# Designing a nanobody against ribosomal protein bS6

The target, small ribosomal subunit protein bS6 from Spirochaetota: MSVIVKILSAARPSAVRQKFQREEVDVTNYELIVILRINDSLESNKEKARSILQKYGVTFNSEDHWGTRRLAYMIDGEKDGCYLNWNIQAPPDAVQKVITEYRLNGDILRYLFVKVKKKKVA

The starting nanobody, numbered sequentially along the chain rather than by an antibody scheme: QVQLVESGGGLVQPGGSLRLSCAASGSIGYIVAMGWYRQAPGEQRESVASMWADDSTDYADSVKGRFTISRDNAKNTVALQMNSLKPEDTAVYYCHALILESSQLVDYWGQGTQVTVSS

Computed backbone of the complex, before any changes:
Amino acid sequence: MSVIVKILSAARPSAVRQKFQREEVDVTNYELIVILRINDSLESNKEKARSILQKYGVTFNSEDHWGTRRLAYMIDGEKDGCYLNWNIQAPPDAVQKVITEYRLNGDILRYLFVKVKKKKVA
Amino acid sequence: QVQLVESGGGLVQPGGSLRLSCAASGSIGYIVAMGWYRQAPGEQRESVASMWADDSTDYADSVKGRFTISRDNAKNTVALQMNSLKPEDTAVYYCHALILESSQLVDYWGQGTQVTVSS
Repeated sequence: MSVIVKILSAARPSAVRQKFQREEVDVTNYELIVILRINDSLESNKEKARSILQKYGVTFNSEDHWGTRRLAYMIDGEKDGCYLNWNIQAPPDAVQKVITEYRLNGDILRYLFVKVKKKKVA
Repeated sequence: QVQLVESGGGLVQPGGSLRLSCAASGSIGYIVAMGWYRQAPGEQRESVASMWADDSTDYADSVKGRFTISRDNAKNTVALQMNSLKPEDTAVYYCHALILESSQLVDYWGQGTQVTVSS
């Protein structure tokens, strides 16, 4: 009966593989509330806001338009605003990039990204 | 149900300072904004200061530069630092919260705290 000696020389790349798996893009679900200034540009501003989300890889689960509502607090002299409620999926870093562009538009009064708690779909 | 509890009101001399605090408790959804309203006798309730979830703030013109709103997210608490107080700041101050619950925006109000600025 002969004994075969196995040479153990292989490096374990598991840490490298685990690191690459961690670099996979995960999406986060948000309920996005957008409040728009009511003016002649309202419809174009809705489309601009949507396009900026899509530019950064955001996809929509649903889009609700809540319409004109009284603001709880006046914003830039406005007493009313147009509310959008968008349920979205956003890749990492997308939210910050969208916020940077939304901030440049004075007709986008507020933009609040609310993380959606995970629920099992019935 | 959400409850708002105010504290920190009282009597102060003109030029003095007070700090109001408001804590939200209960089954809290997402707080979209918190802030302060005030109402003097015979007047309509008016917005004083607000802080939105993104840390944006707004102030009434009459209090800009004198009042500062701040919050502690870990405690669902908002505070109003009131400096250089004037007799016209005398009012009942109400905490307010705008909360997103099941895709609805719901207003919650505290019971109010009296601030009196008098010699």

Every structure and binding outcome described here came from computation, not experiment.

## 1. Glycine 29 to tyrosine

The first candidate changed glycine 29 to tyrosine in the binder's CDR1 loop, where the glycine had no lasting contact with the target. Relative to the starting design, the mutation was predicted to boost binding.

Tyr29 hydrogen-bonded to the target's Glu31 and packed against its Val114. A ring tipped with a hydroxyl probably suited this spot because it could serve polar and nonpolar neighbors at once. This became the best design so far.

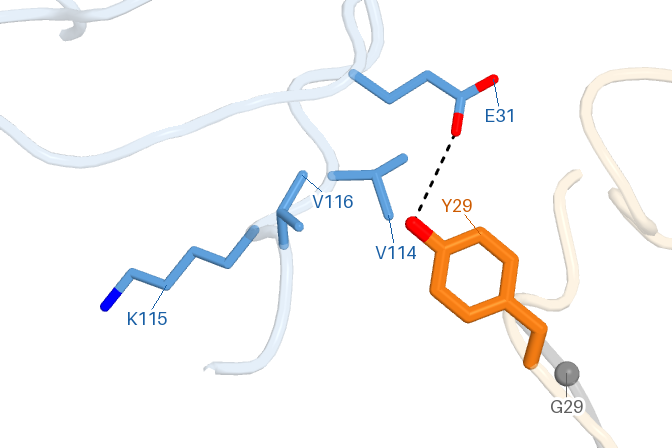
Glycine 29 to tyrosine beside target Glu31 and Val114, with the old residue in gray, the new in orange and the target in blue. The close-ups each come from a single predicted structure, whose polar contacts are dashed; the text counts only contacts that most of the models share.

## 2. Glycine 35 to leucine

In CDR1, glycine 35, whose backbone hydrogen-bonded to the target's Tyr73, was changed to leucine. The calculation strongly disfavored this candidate.

Leu35 made no persistent contact, and the binder's Ala33 and Trp52 also came away from Tyr73. New contacts elsewhere did not compensate. The glycine had probably left room for that ring to approach the backbone, and it was retained.

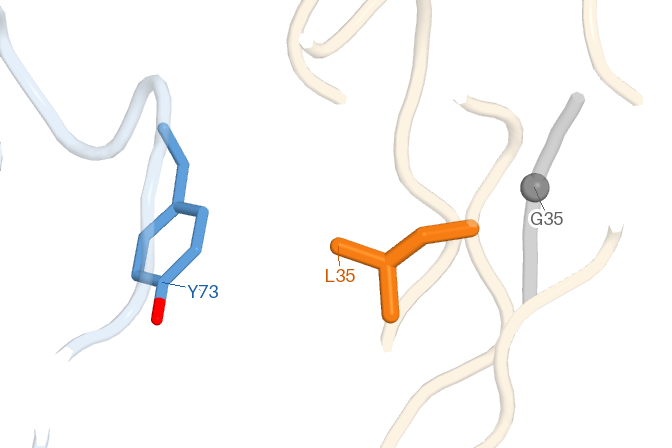
Glycine 35 to leucine, shown with target Tyr73.

## 3. Serine 56 to arginine

Serine 56 in CDR2 only grazed the target's Arg110 before it was changed to arginine. This mutation was expected to enhance affinity.

Arg56 packed against Arg110 and hydrogen-bonded to the target's Tyr111 and Leu109 backbone. Although this brought like charges together, arginines can stack their flat ends, and the added reach apparently outweighed the repulsion. The mutation joined Tyr29 in the best design so far.

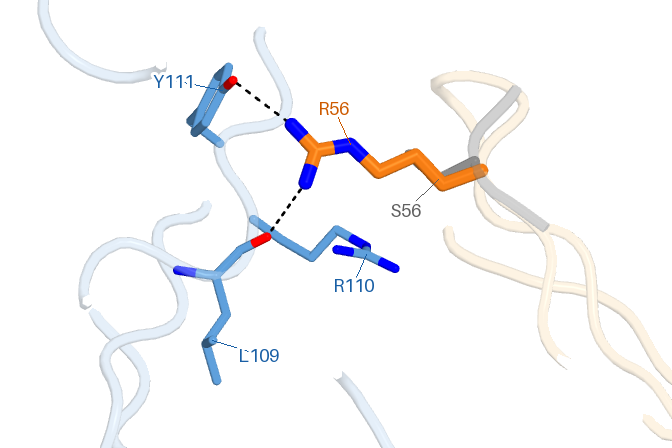
Serine 56 to arginine near target Leu109, Arg110 and Tyr111.

## 4. Positions 30, 32, 102 and 104

This candidate combined tyrosine 30 to serine and valine 32 to alanine in CDR1 with serine 102 to arginine and glutamine 104 to lysine in CDR3. Tyr30 had packed against target Val114 and Val32 against target Leu112, while Ser102 had no stable contact and Gln104 brushed target Trp66. The calculation favored the combination.

Ser30 still packed against Val114, whereas Ala32, Arg102 and Lys104 only skimmed the target's Leu112, Glu31 and Trp66, respectively. The binder's Leu100 gained packing on Leu112, and its Ser103 added a backbone hydrogen bond to Glu31. Meanwhile, binder Asp54 lost its packing on Leu112, and Arg56 lost its bond to target Tyr111 and neared target Arg103.

Smaller CDR1 side chains may have let CDR3 settle closer, but no single mutation could be credited. All four were carried forward.

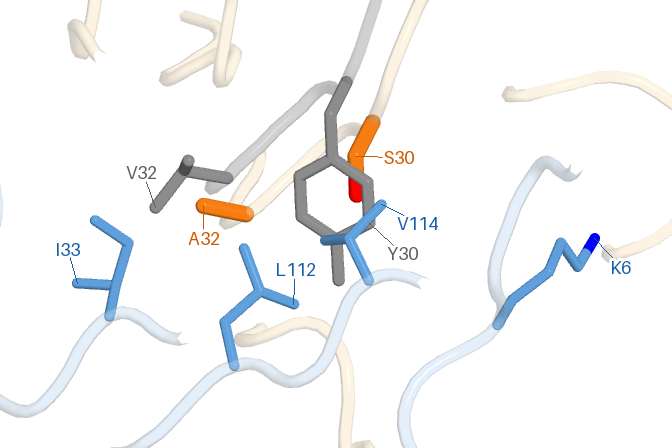
Tyrosine 30 to serine and valine 32 to alanine near target Ile33, Leu112 and Val114.

## 5. Positions 29, 34, 35 and 56

The mutations were tyrosine 29 to histidine, methionine 34 to phenylalanine and glycine 35 to arginine in CDR1, plus arginine 56 to lysine in CDR2. Tyr29 had engaged target Glu31 and Val114, Met34 had grazed the Tyr73 bonded by Gly35, and Arg56 had lain against target Arg110. Together they were predicted to diminish binding sharply.

The nanobody adopted a different pose, leaving His29 and Phe34 without lasting contacts. Arg35 formed a salt bridge with Glu31 and packed on target Trp66, while Lys56 sat near the like-charged target Arg69. Crowding at position 35 was a plausible cause, given candidate 2, but was not isolated. None of the mutations was kept.

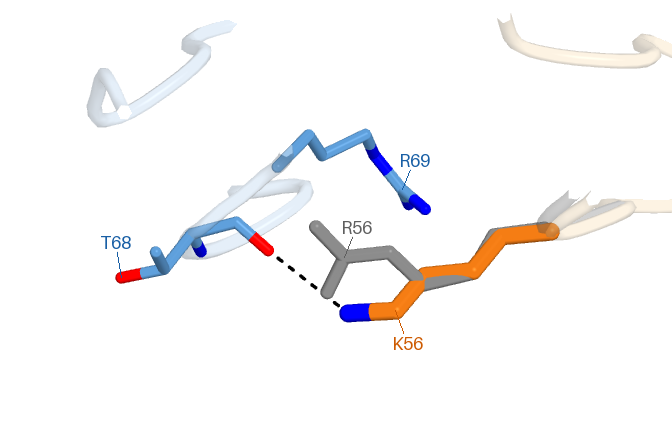
Arginine 56 to lysine near target Thr68 and Arg69, with the previous binder overlaid on the new pose.

## 6. Positions 33, 50, 54 and 103

This candidate changed alanine 33 to threonine in CDR1, serine 50 to threonine and aspartate 54 to serine in CDR2, and serine 103 to valine in CDR3. Ala33 and Ser50 had packed against target Tyr73, Asp54 had lightly touched target Tyr111, and Ser103 had hydrogen-bonded to target Glu31. The set was heavily disfavored by the calculation and was discarded.

No reliable pose emerged, so contacts could not explain the result. Branched threonines might have crowded Tyr73, and valine lacked serine's hydroxyl, but these remained guesses.

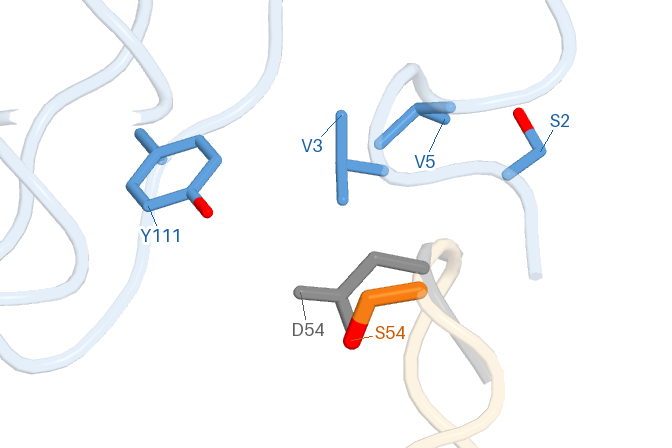
Aspartate 54 to serine near target Val3, Val5 and Tyr111, with the variant overlaid on the earlier design's pose.

## 7. Leucine 100 to isoleucine

Leucine 100 in CDR3, which packed against the target's Glu31, Ile33, Leu112 and Val114, was changed to isoleucine. A large reduction in affinity was expected.

Of those partners, Ile100 kept only Ile33. The two side chains are similarly hydrophobic, but isoleucine branches nearer the backbone, so shape was the likely problem. Leucine stayed.

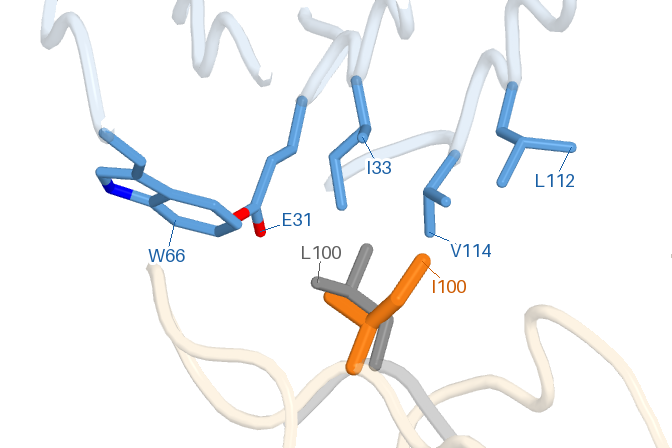
Leucine 100 to isoleucine among target Glu31, Ile33, Leu112 and Val114.

## 8. Tryptophan 52 to tyrosine

The next mutation was tryptophan 52 to tyrosine in CDR2, where the indole ring rested against target Ile35 and Arg110. Binding was predicted to diminish greatly.

Tyr52 packed on target Leu112 instead. The binder's Asp58 lost its salt bridge to Arg110, and its Leu100 lost contact with Leu112. The broader indole probably covered Ile35 and held Arg110 in a way tyrosine could not, and tryptophan was retained.

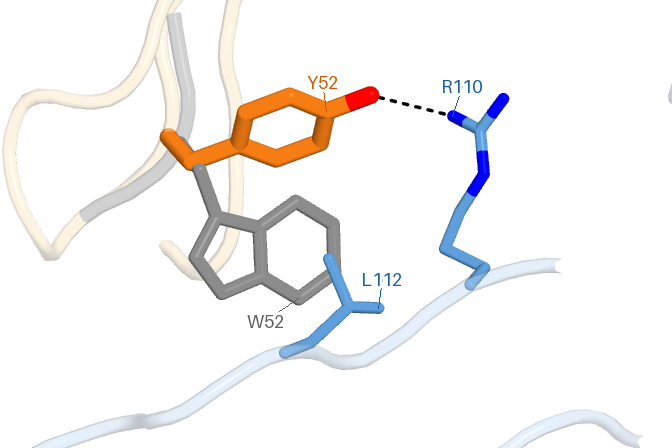
Tryptophan 52 to tyrosine near target Arg110 and Leu112, with the previous binder overlaid on the new pose.

## 9. Lysine 104 to glutamine

Lysine 104 in CDR3, in slight contact with target Trp66, was changed back to glutamine. Predicted binding was essentially unchanged.

Gln104 touched Trp66 just as lightly, suggesting that this peripheral position had contributed little to the gain in candidate 4. The best design so far kept its lysine.

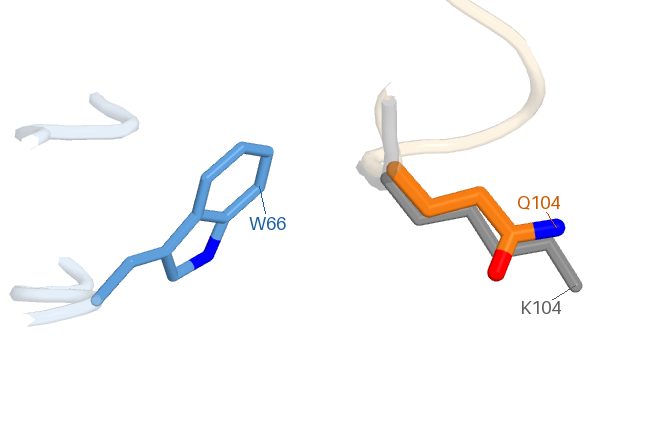
Lysine 104 to glutamine beside target Trp66.

## 10. Serine 30 to tryptophan

This candidate changed serine 30, a CDR1 residue packed against target Val114, to tryptophan. The calculation disfavored it.

Trp30 packed on target Leu112 as well as Val114, and the binder's Trp52 and Asp54 also gained contacts. However, binder Leu100 lost Leu112, and binder Ser103 lost its backbone bond to target Glu31. The large ring seemed to compete with CDR3 for the same surface, so serine stayed.

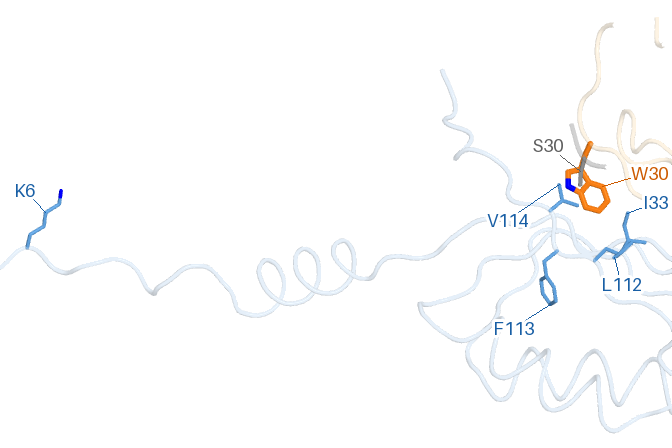
Serine 30 to tryptophan near target Ile33, Leu112 and Val114.

## 11. Arginine 56 to serine

Arginine 56 in CDR2 lay against target Arg110 and close to target Arg103 when it was changed back to serine. The reversal was expected to reduce affinity.

Ser56 still packed on Arg110 and avoided the like charges, but the binder's Leu100 lost contact with target Leu112. As in candidate 3, arginine's reach appeared worth its electrostatic cost, and it was kept.

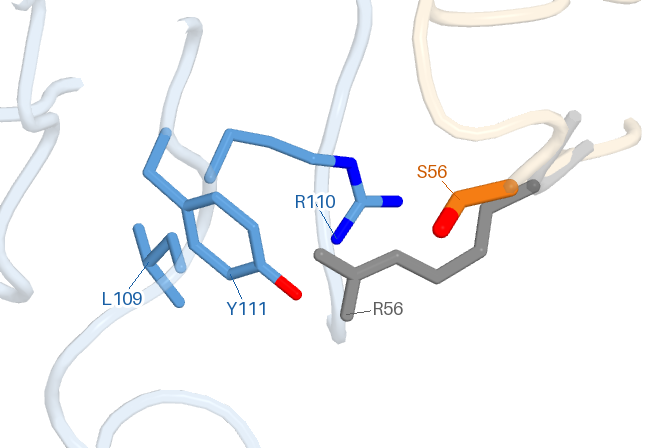
Arginine 56 to serine beside target Leu109, Arg110 and Tyr111.

## 12. Leucine 105 to tryptophan

In CDR3, leucine 105 was changed to tryptophan at a spot where it packed against target Trp66 and Tyr83. This mutation was predicted to diminish binding substantially.

Trp105 kept Tyr83 but traded Trp66 for target Ile33, and binder Leu100 again lost target Leu112. The ring was probably too bulky to sit where leucine had, and the candidate was dropped.

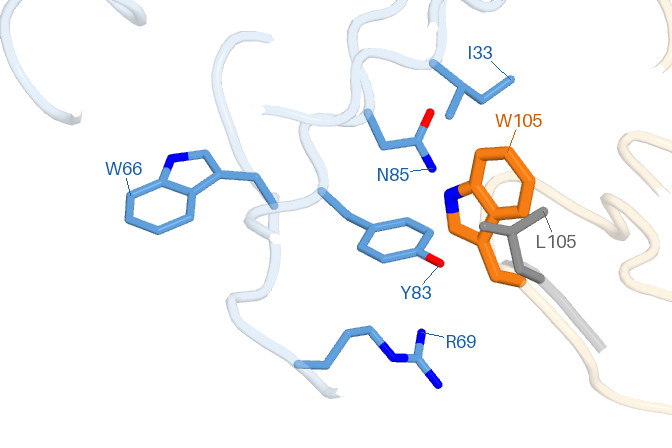
Leucine 105 to tryptophan among target Ile33, Trp66 and Tyr83.

## 13. Arginine 56 to histidine

Here arginine 56, the CDR2 residue resting on target Arg110, was changed to histidine. The candidate was disfavored by the calculation.

His56 both packed on and hydrogen-bonded to Arg110, yet binder Leu100 lost target Leu112. The local contacts looked favorable and did not explain the outcome. Arginine remained.

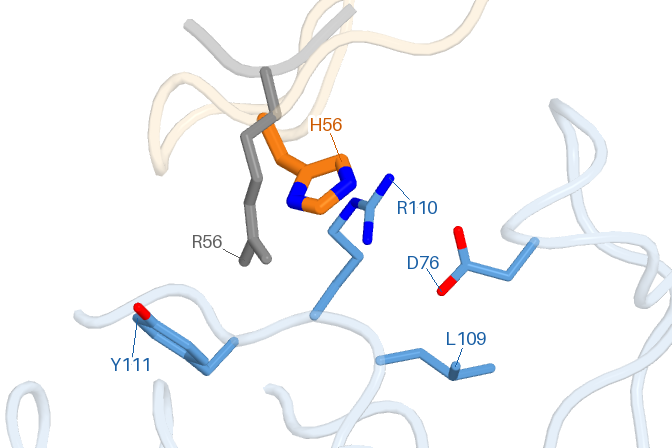
Arginine 56 to histidine near target Asp76, Arg110 and Tyr111.

## 14. Arginine 56 to asparagine

Another candidate changed arginine 56 to asparagine at the same CDR2 contact with target Arg110. Affinity was expected to be reduced.

Asn56 packed on Arg110 and binder Trp52 regained target Tyr73, but the contact between binder Leu100 and target Leu112 disappeared. Serine, histidine and asparagine all shared this loss, hinting that the longer arginine helped seat the whole nanobody. It stayed in place.

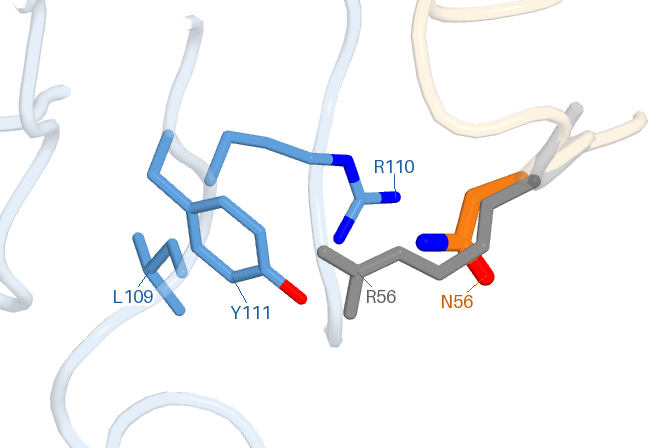
Arginine 56 to asparagine beside target Leu109, Arg110 and Tyr111.

## 15. Serine 103 to leucine

Serine 103 in CDR3, which hydrogen-bonded to target Glu31 through its side chain and backbone, was changed to leucine. The calculation disfavored this mutation by a wide margin.

Leu103 merely brushed Glu31 and target Trp66, and the hydrogen bonds were gone. A bulky nonpolar group was probably a poor partner for the carboxylate, which may also have applied to valine in candidate 6. Serine was retained.

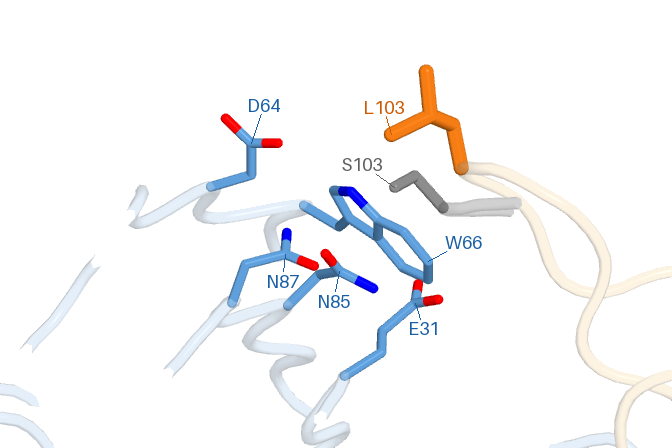
Serine 103 to leucine near target Glu31 and Trp66.

## 16. Positions 29, 53, 56 and 104

This candidate combined tyrosine 29 to serine in CDR1, alanine 53 to glycine and arginine 56 to serine in CDR2, and lysine 104 to glutamine in CDR3. Tyr29 had engaged target Glu31 and Val114, Arg56 had packed on target Arg110, and Ala53 and Lys104 had skimmed target Leu112 and Trp66, respectively. The set was predicted to diminish binding markedly.

Ser29 had no lasting contact, while the other new residues kept similar partners. Binder Leu100 lost Leu112, and binder Ser103 lost its backbone bond to Glu31. Alone, Ser56 had cost less and Gln104 almost nothing, so losing Tyr29 plausibly deepened the drop, though Gly53 could not be excluded. The mutations were not kept.

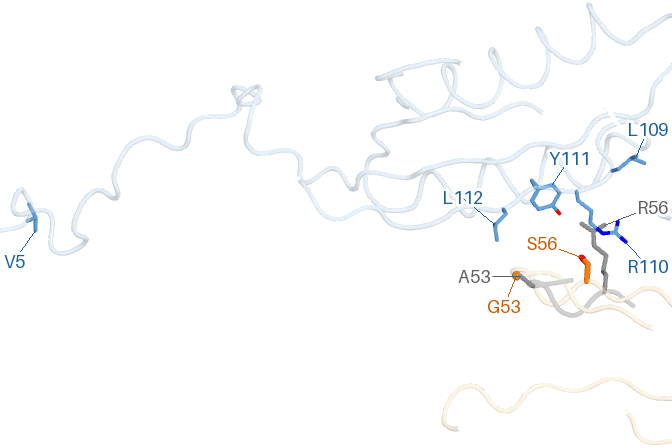
Arginine 56 to serine and alanine 53 to glycine near target Arg110, Tyr111 and Leu112.

## The final design

Candidate 4 was the best overall, carrying Tyr29, Ser30, Ala32, Arg56, Arg102 and Lys104 as its changes from the start. Its interface was modelled with confidence, and it was predicted to bind far better than the starting nanobody.

Its sequence: QVQLVESGGGLVQPGGSLRLSCAASGSIYSIAAMGWYRQAPGEQRESVASMWADDRTDYADSVKGRFTISRDNAKNTVALQMNSLKPEDTAVYYCHALILERSKLVDYWGQGTQVTVSS

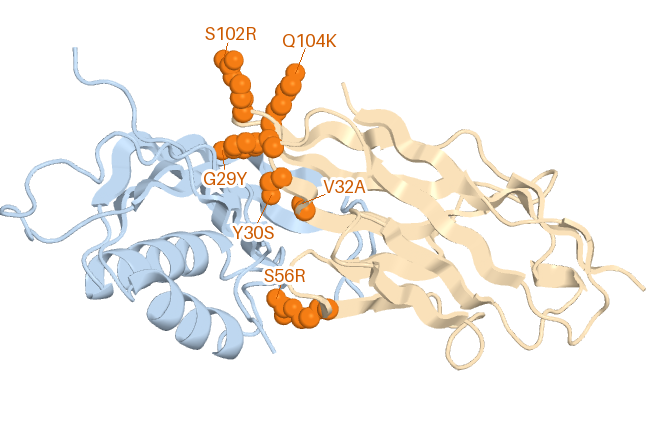
The final complex, with the target in pale blue, the binder in pale orange and side chains that differ from the start as orange spheres.

## What the predictions favored against this target

Around the target's Tyr73, the predictions favored leaving room. Binder Gly35 offered its backbone, small Ala33 and Ser50 packed alongside, and Tyr37 and His96, never varied, added packing and hydrogen bonds.

The target's Glu31 was best served by hydroxyl groups, from binder Tyr29 and Ser103. The nonpolar surface formed by target Ile33, Leu112 and Val114 suited leucine at binder position 100, with a small residue at 30. Target Trp66 and Tyr83 suited another leucine at 105. Near target Arg110, the favored binder arrangement was a broad Trp52 reaching target Ile35, a salt-bridging Asp58 and a long Arg56. Position 104 accepted lysine or glutamine.

The calculations argued against bulk at binder positions 30, 35 and 105, a nonpolar group at 103 and shorter side chains at 56. Even conservative swaps at 52 and 100 were predicted to be costly, so at those positions exact shape appeared to matter more than chemical class.